# Reading an antibody interface on a SUMO2-like protein

The starting design is an antibody Fv against small ubiquitin-related modifier 2-like protein from Salvia hispanica.

Target: MADAKIEISFKNQAGEQMYVRVKVSTEIKRLLKSYCIQKHLEYGTVDFYLEGIRVPRIGTIGQAGLKDDDIIDVVAPVFGGGPSNPSC

Starting design: VH: EVQLVESGGGLIQPGGSLRLSCAASGFRISGYDVSWVRQAPGKGLEWVSVIYPDGSTYYADSVKGRFTISRDNSKNTLYLQMSSLRAEDTAVYYCARRVLSALLYWGQGTMVTVSS VL: DIQMTQSPFTLSASVGDRVTITCRASQSISKYLNWYQQKPGKAPKLLIYARGIRPSGVPSRFSGSESGTDFTLTISSLQPEDFATYYCQQHRDGRWTFGQGTKVEIK

Folding the sequences together gives this model.
Amino acid sequence: MADAKIEISFKNQAGEQMYVRVKVSTEIKRLLKSYCIQKHLEYGTVDFYLEGIRVPRIGTIGQAGLKDDDIIDVVAPVFGGGPSNPSC
Amino acid sequence: EVQLVESGGGLIQPGGSLRLSCAASGFRISGYDVSWVRQAPGKGLEWVSVIYPDGSTYYADSVKGRFTISRDNSKNTLYLQMSSLRAEDTAVYYCARRVLSALLYWGQGTMVTVSS
Amino acid sequence: DIQMTQSPFTLSASVGDRVTITCRASQSISKYLNWYQQKPGKAPKLLIYARGIRPSGVPSRFSGSESGTDFTLTISSLQPEDFATYYCQQHRDGRWTFGQGTKVEIK
């Protein structure tokens, strides 16, 4: 069924998980861009991995073989100084 | 660490039966589709069968009606029950787990020889 | 079913050569074609995922490309450890289809 939905999550470098329910017919690029918008990240600077394989950015969720309960690891480069923290 | 270890291969006569096992570690076998893939000596790879988390099973036409894939979730083990074996079933049998649209994790294989 | 036809069946090459292996799918319906490397006595190893994605640890000399139903694996400068058999693979509707393999051997 083109309407089938799965639940997946994104796990960032801090271990924070964000859960998303999506149709298997959803374009992967739309899913990944939506995550970046919600987390205030620039799409082109963020990498997405599943078990050490980069998640493809073309095709649908179903074509890529994403399944229920998959955890997508999010890797965002951090350059320069982070937020200032004057206390220790 | 994800690991798959096949066992149960051996020498069998045509018409015989054999059960292969694939012990999984580092993941729960009930949560993933896991396949059997075979390779005849000096030949290419041939997919044999898959079982999905929901318990549905699929078979290559060459083995339908003769092979049964199953699993025991409490033992975290995949099985292939082979019956009515033929010489052309002679192969190394691998179990493999999908990540995205690829078979990323493979066992070392177990050899089945069907000798007339 | 999708048929995967590889060419050449056997390829002789020297260290340093540029090697090209072609896989043709019988249909142009899959967006993903994978490549595996297999050395004698070993299980296949995923080499290229989804036409051109290299898994962690795969050298950059390996690349994949496609045009229609023709898919190409390229090794830009062959190394001694690259003498192996290479398989293309497609997955659709629960079925896994492999090419017949291309053996790359030393000249």

H: and L: mark the binder's heavy and light chains, each numbered sequentially; unprefixed residues are the target's. All structures and outcomes here are computed predictions, untested by experiment.

The binder sits on a site made mostly of loops. In CDR-H3, H:V99, H:L100 and H:L104 cover a hydrophobic patch of L50, I53 and L66. H:R97 and H:Y105 engage E51, while H:R98 and H:S101 hydrogen-bond to the backbone from Q63 to G65. H:G31 and H:Y32 meet K67, and L:Y32, L:Y49 and L:I53 surround P56.

Each candidate is compared with the template, the best design so far.

## Candidate 1

Is H:V99I + L:Y32N bad news for predicted binding? Yes, very bad news.

In the template, H:V99 touches L50, E51 and I53, while L:Y32 in CDR-L1 lies against P56, Q63 and A64 and hydrogen-bonds to the I58 backbone. The candidate cannot be placed confidently. Isoleucine may crowd its spot, or asparagine may be too small to replace the ring.

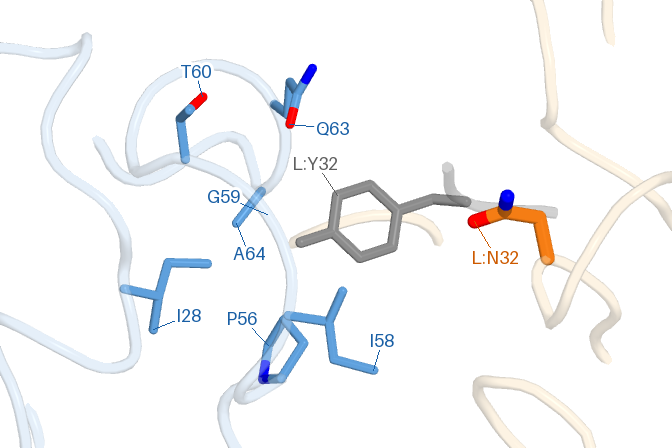
L:Y32N near P56, I58, Q63 and A64, with the old side chain gray, the new one orange and target residues blue. In every panel, a dashed line is a polar contact in that particular model; the text counts only contacts that most of the models share.

## Candidate 2

What is the predicted verdict on L:Y32E + L:Y49E: tighter, looser or the same? Looser.

L:E32 makes no lasting contact. At framework position L:49, glutamate still reaches I53 but gives up P56 and the hydrogen bond to the A64 backbone. H:S101 also loses bonds to Q63 and A64. Carboxylates are probably poor substitutes for rings over this nonpolar surface.

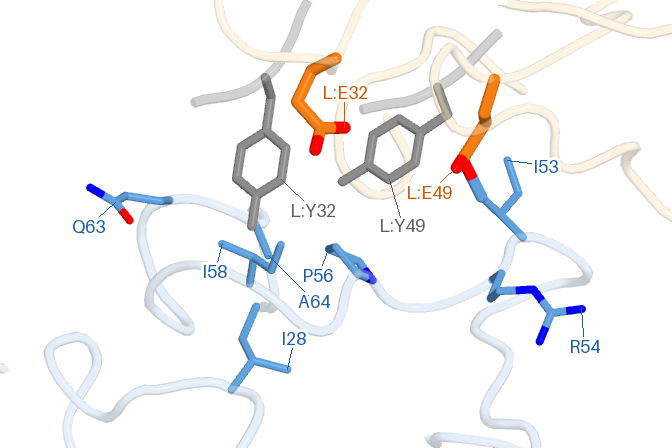
L:Y32E + L:Y49E near I53, P56, I58 and A64.

## Candidate 3

Is L:R51Y predicted to strengthen the binder's hold? Yes, it strengthens it, and this candidate becomes the template.

The CDR-L2 arginine only grazes I58, and the tyrosine has no consistent contact, so direct interactions do not explain the gain. The effect may be indirect: H:R98 now rests against G65, and L:S56 forms a backbone hydrogen bond with G52.

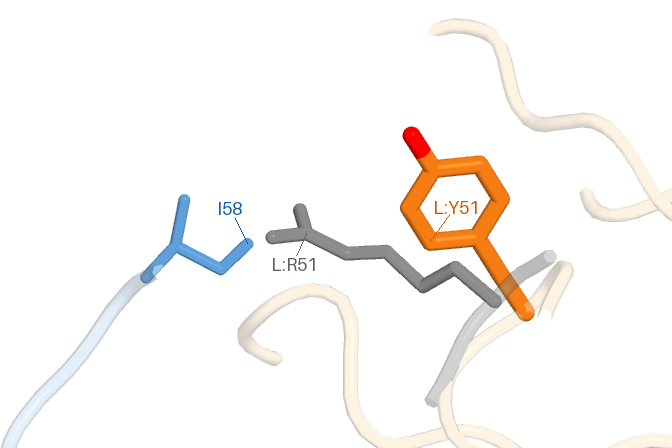
L:R51Y beside I58.

## Candidate 4

Does H:L100W + L:Y49V spell bad news for predicted binding? Yes, severely so.

H:L100 normally nestles among L50, I53 and L66, and L:Y49 spans I53 and P56. No reliable binding position emerges after the change. Tryptophan may overfill the patch, while valine lacks both the tyrosine's reach and its hydroxyl.

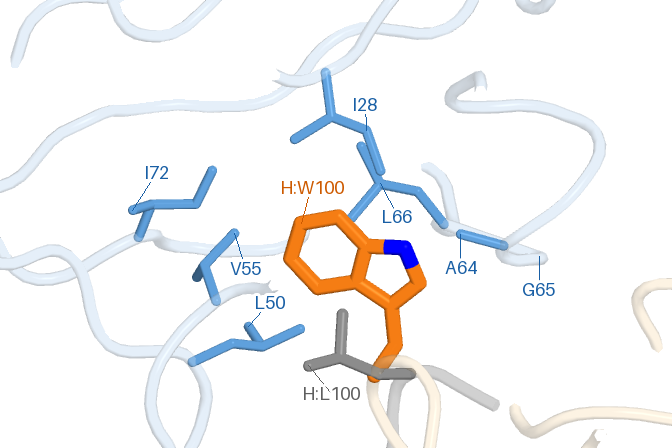
H:L100W among L50, V55 and L66.

## Candidate 5

Tighter, looser or unchanged: what is expected of L:Y32E + L:P55L? Looser.

Glutamate again abandons the contacts of L:Y32. In CDR-L2, L:P55 brushes G52 and I53, and leucine brushes only I53. Despite new contacts with R54 and V55, L:Y49 and L:I53 both let go of P56, and the L:S56 bond to G52 disappears. A looser grip around P56 plausibly explains the loss.

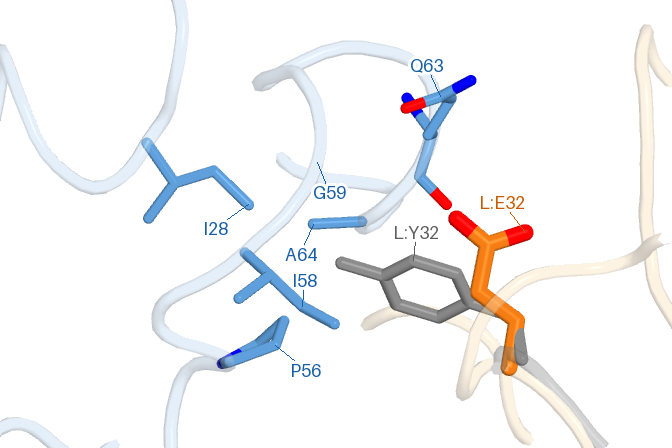
L:Y32E near P56, I58, Q63 and A64.

## Candidate 6

Does H:L100P + L:S56N strengthen modelled binding? No, it gets much weaker.

The binder has no dependable placement. Proline removes the leucine's reach into the hydrophobic patch and may distort CDR-H3. L:S56 bonds to G52 through its backbone, which asparagine could also do, so proline is the likelier cause, though neither mutation is tested alone.

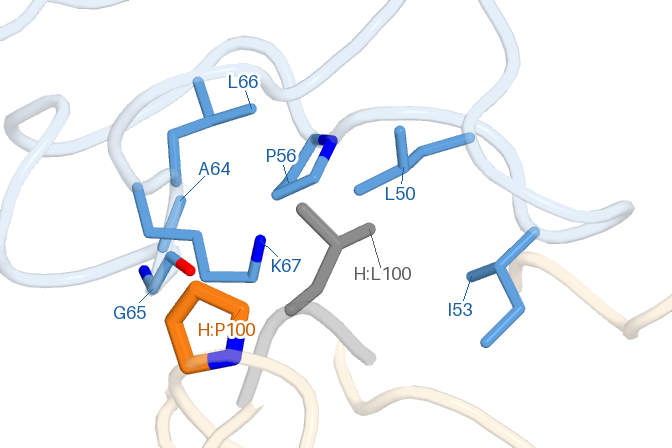
H:L100P overlaid on the template's pose, near L50, I53 and L66.

## Candidate 7

Is H:V99P + L:Y49L bad news in the prediction? Yes, and by a wide margin.

H:P99 keeps E51 but loses L50 and I53. L:L49 keeps I53 but loses P56 and the bond to A64, and the backbone bond between H:S101 and A64 also goes. Both replacements are hydrophobic, which suggests that shape and hydrogen bonding matter here too.

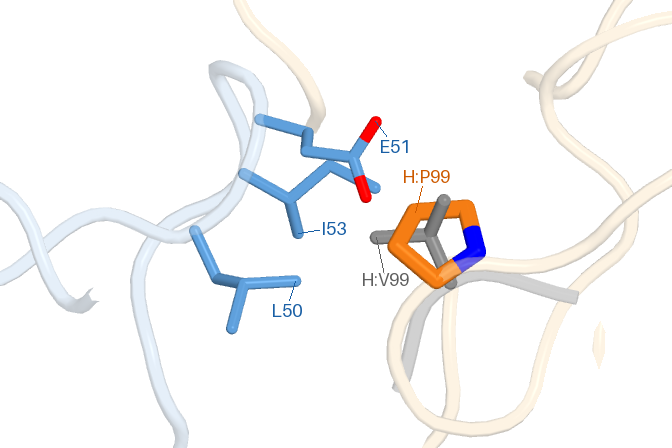
H:V99P beside L50, E51 and I53.

## Candidate 8

What is the computed verdict on H:Y32L + L:I53T? Far looser.

In the template, H:Y32 in CDR-H1 leans on K67, and L:I53 in CDR-L2 covers R54 and P56. The candidate's position is too uncertain to read contacts from. Leucine offers the lysine no polar partner, and threonine offers P56 less nonpolar surface; either could matter.

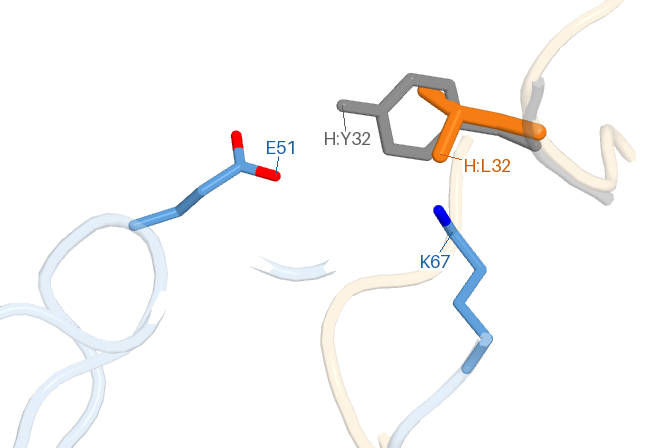
H:Y32L overlaid on the template's pose, near E51 and K67.

## Candidate 9

Is H:Y32N + L:K31G expected to strengthen binding? Yes, and both mutations enter the template.

H:N32 keeps the contact with K67 and adds a hydrogen bond, although H:G31 loses its own and H:R97 now lies near the lysine's like charge. Glycine at L:31 in CDR-L1 gives up I58, which L:Y51 takes over. The amide may suit K67 better, but the two mutations cannot be credited separately.

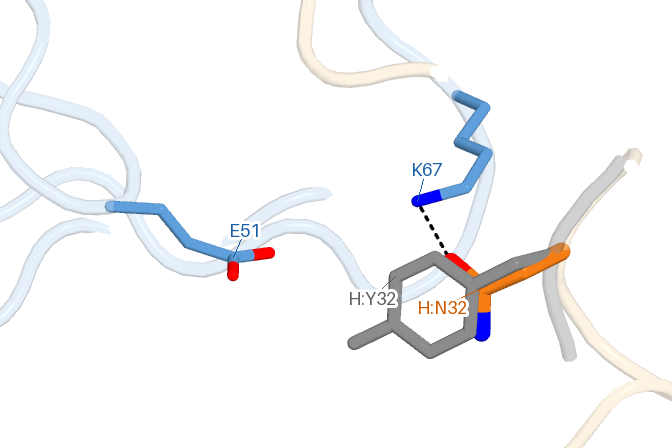
H:Y32N near E51 and K67.

## Candidate 10

Is H:S101A + L:I53L bad news for modelled binding? No, neither good nor bad, so the template stays.

Alanine loses the serine's side-chain bonds to the backbone from Q63 to G65, but touches A64 and retains the backbone-to-backbone bond there. L:L53 keeps P56 and releases R54, while L:Y49 moves its hydrogen bond from A64 to R54. The serine hydroxyl seems dispensable, unless the leucine compensates for it.

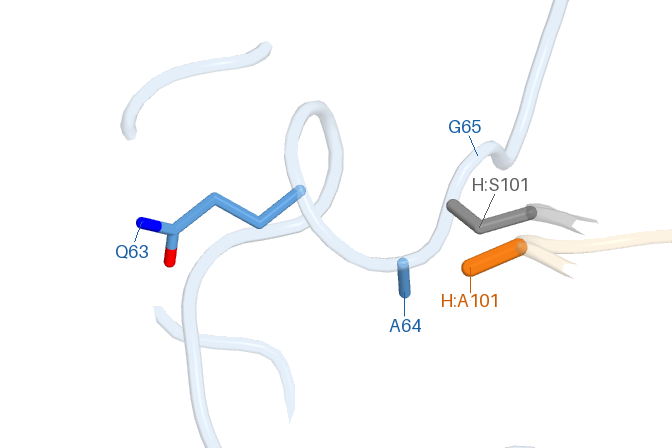
H:S101A beside Q63, A64 and G65.

## Candidate 11

Does H:R97I + L:Y32T come out tighter, looser or the same in the prediction? Much looser.

No convincing complex forms. Isoleucine relieves the like-charge approach to K67 but cannot make the salt bridge with E51, and threonine is probably too short to span P56, Q63 and A64. Either loss could be responsible.

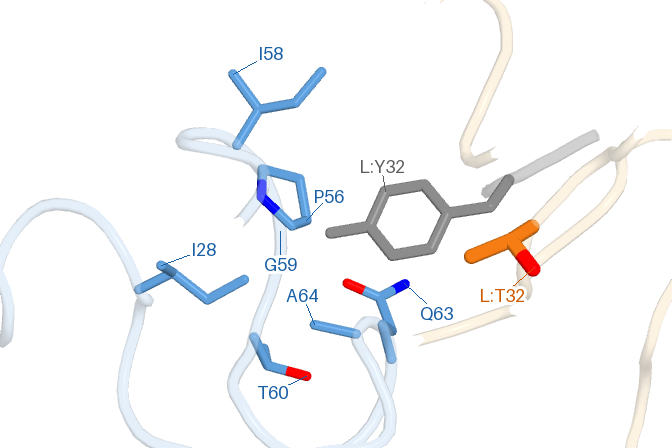
L:Y32T overlaid on the template's pose, near P56, I58, Q63 and A64.

## Candidate 12

Does H:Y105D + L:Y51A strengthen the predicted hold? No, it weakens greatly.

H:Y105 in CDR-H3 hydrogen-bonds to E51, and L:Y51 rests on I58; neither replacement stays in contact. H:N32 also loses its bond to K67. Aspartate may be repelled by E51, and alanine is probably too small to reach I58.

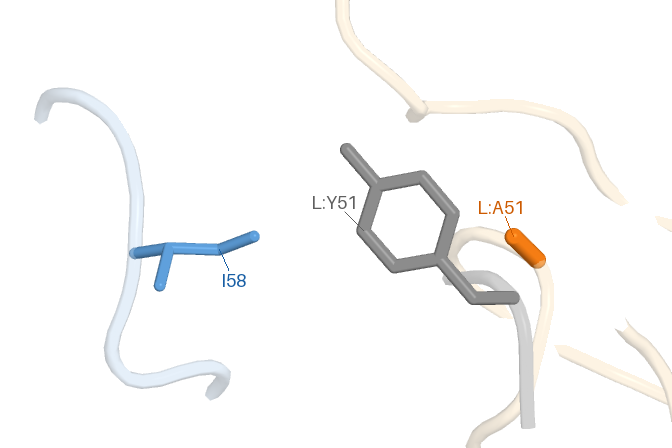
L:Y51A beside I58.

## Candidate 13

Is L:I53L + L:R92F bad news for computed binding? No, it is good news, and the pair joins the template.

L:L53 again holds P56 without R54. H:V99 regains I53, H:L100 reaches P56, and L:Y49 bonds to the R54 backbone instead of A64, while H:S101 loses side-chain bonds. Position L:92 in CDR-L3 has no steady contact as either residue. Better hydrophobic packing may explain the gain, but L:I53L brings none alongside H:S101A, so the credit remains uncertain.

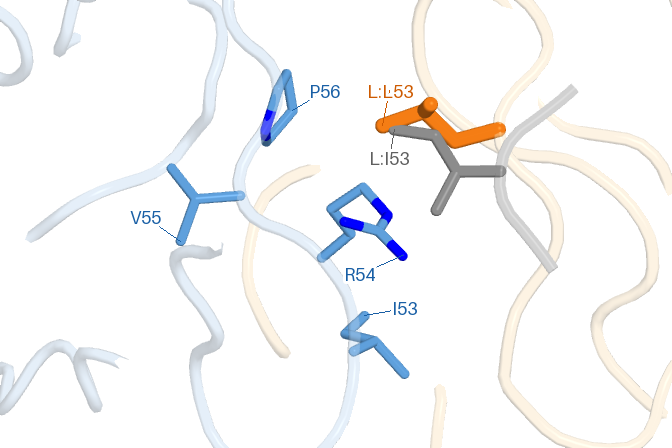
L:I53L near I53, R54, V55 and P56.

## Candidate 14

What verdict is predicted for H:N32D + L:Y49D? Far looser.

H:D32 gains a salt bridge with K67 but comes close to the like charge of D70. L:D49 merely skims R54, giving up I53, P56 and the backbone bond. H:L100 and L:Y32 lose P56 as well. Uncovering this nonpolar surface probably costs more than the salt bridge returns.

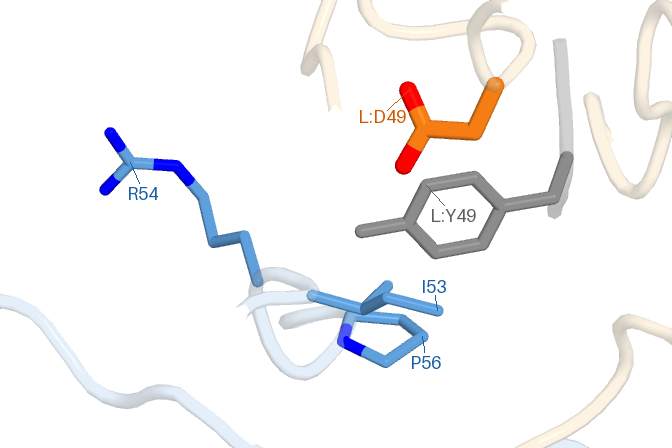
L:Y49D near I53, R54 and P56.

## Candidate 15

Is H:R98W + L:Y32W predicted to strengthen binding? No, it becomes far weaker.

The binder finds no trustworthy position. Tryptophan at H:98 replaces the arginine that hydrogen-bonds to the G65 backbone. At L:32 it stays aromatic, but is bulkier and lacks the hydroxyl likely used to bond to I58. The two effects cannot be separated.

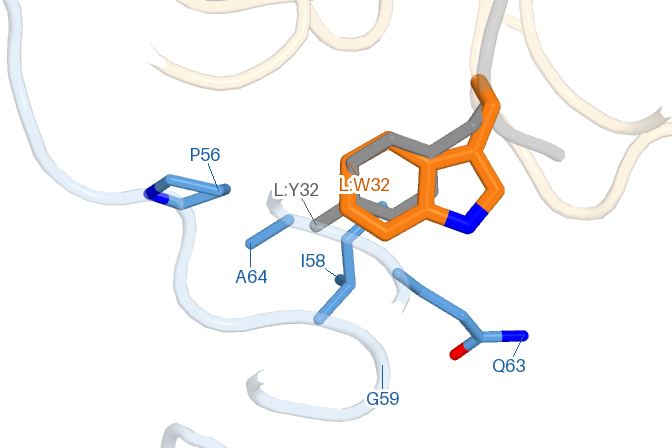
L:Y32W near P56, I58, Q63 and A64.

## The final design and what the target wants

The best design is candidate 13, carrying H:Y32N + L:K31G + L:R51Y + L:I53L + L:R92F. It is predicted to bind far better than the start, with a confidently modelled interface.

Final design: VH: EVQLVESGGGLIQPGGSLRLSCAASGFRISGNDVSWVRQAPGKGLEWVSVIYPDGSTYYADSVKGRFTISRDNSKNTLYLQMSSLRAEDTAVYYCARRVLSALLYWGQGTMVTVSS VL: DIQMTQSPFTLSASVGDRVTITCRASQSISGYLNWYQQKPGKAPKLLIYAYGLRPSGVPSRFSGSESGTDFTLTISSLQPEDFATYYCQQHFDGRWTFGQGTKVEIK

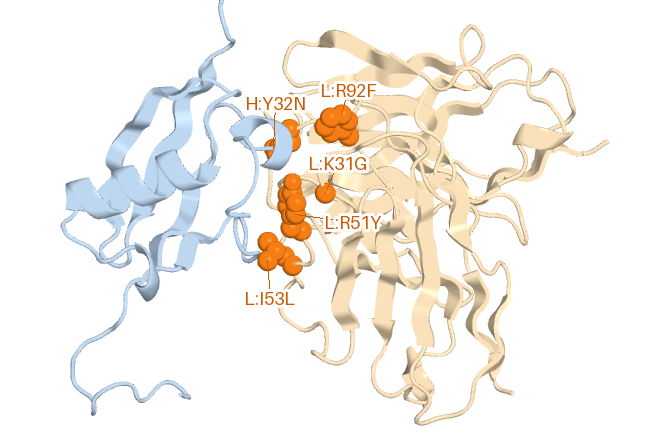
The whole final complex, with the target pale blue, the binder pale orange and side chains that differ from the start as orange spheres.

The predictions favor a compact aliphatic core, H:V99, H:L100 and H:L104, over L50, I53 and L66. Around P56 they favor tyrosines at L:32 and L:49, combining a broad ring with a hydrogen bond to the target's backbone, and leucine or isoleucine at L:53. Tyrosine is preferred to arginine at L:51, near I58.

At the polar rim, the favored partners are H:R97 for E51, H:R98 for the G65 backbone and neutral H:N32 for K67. H:101 accepts serine or alanine, both keeping the backbone bond to A64.

The predictions argue against replacing L:Y32 or L:Y49, adding proline or bulk at H:99 and H:100, and placing acidic side chains near P56 or E51. These warnings all come from paired mutations, so each is an inference about the individual position.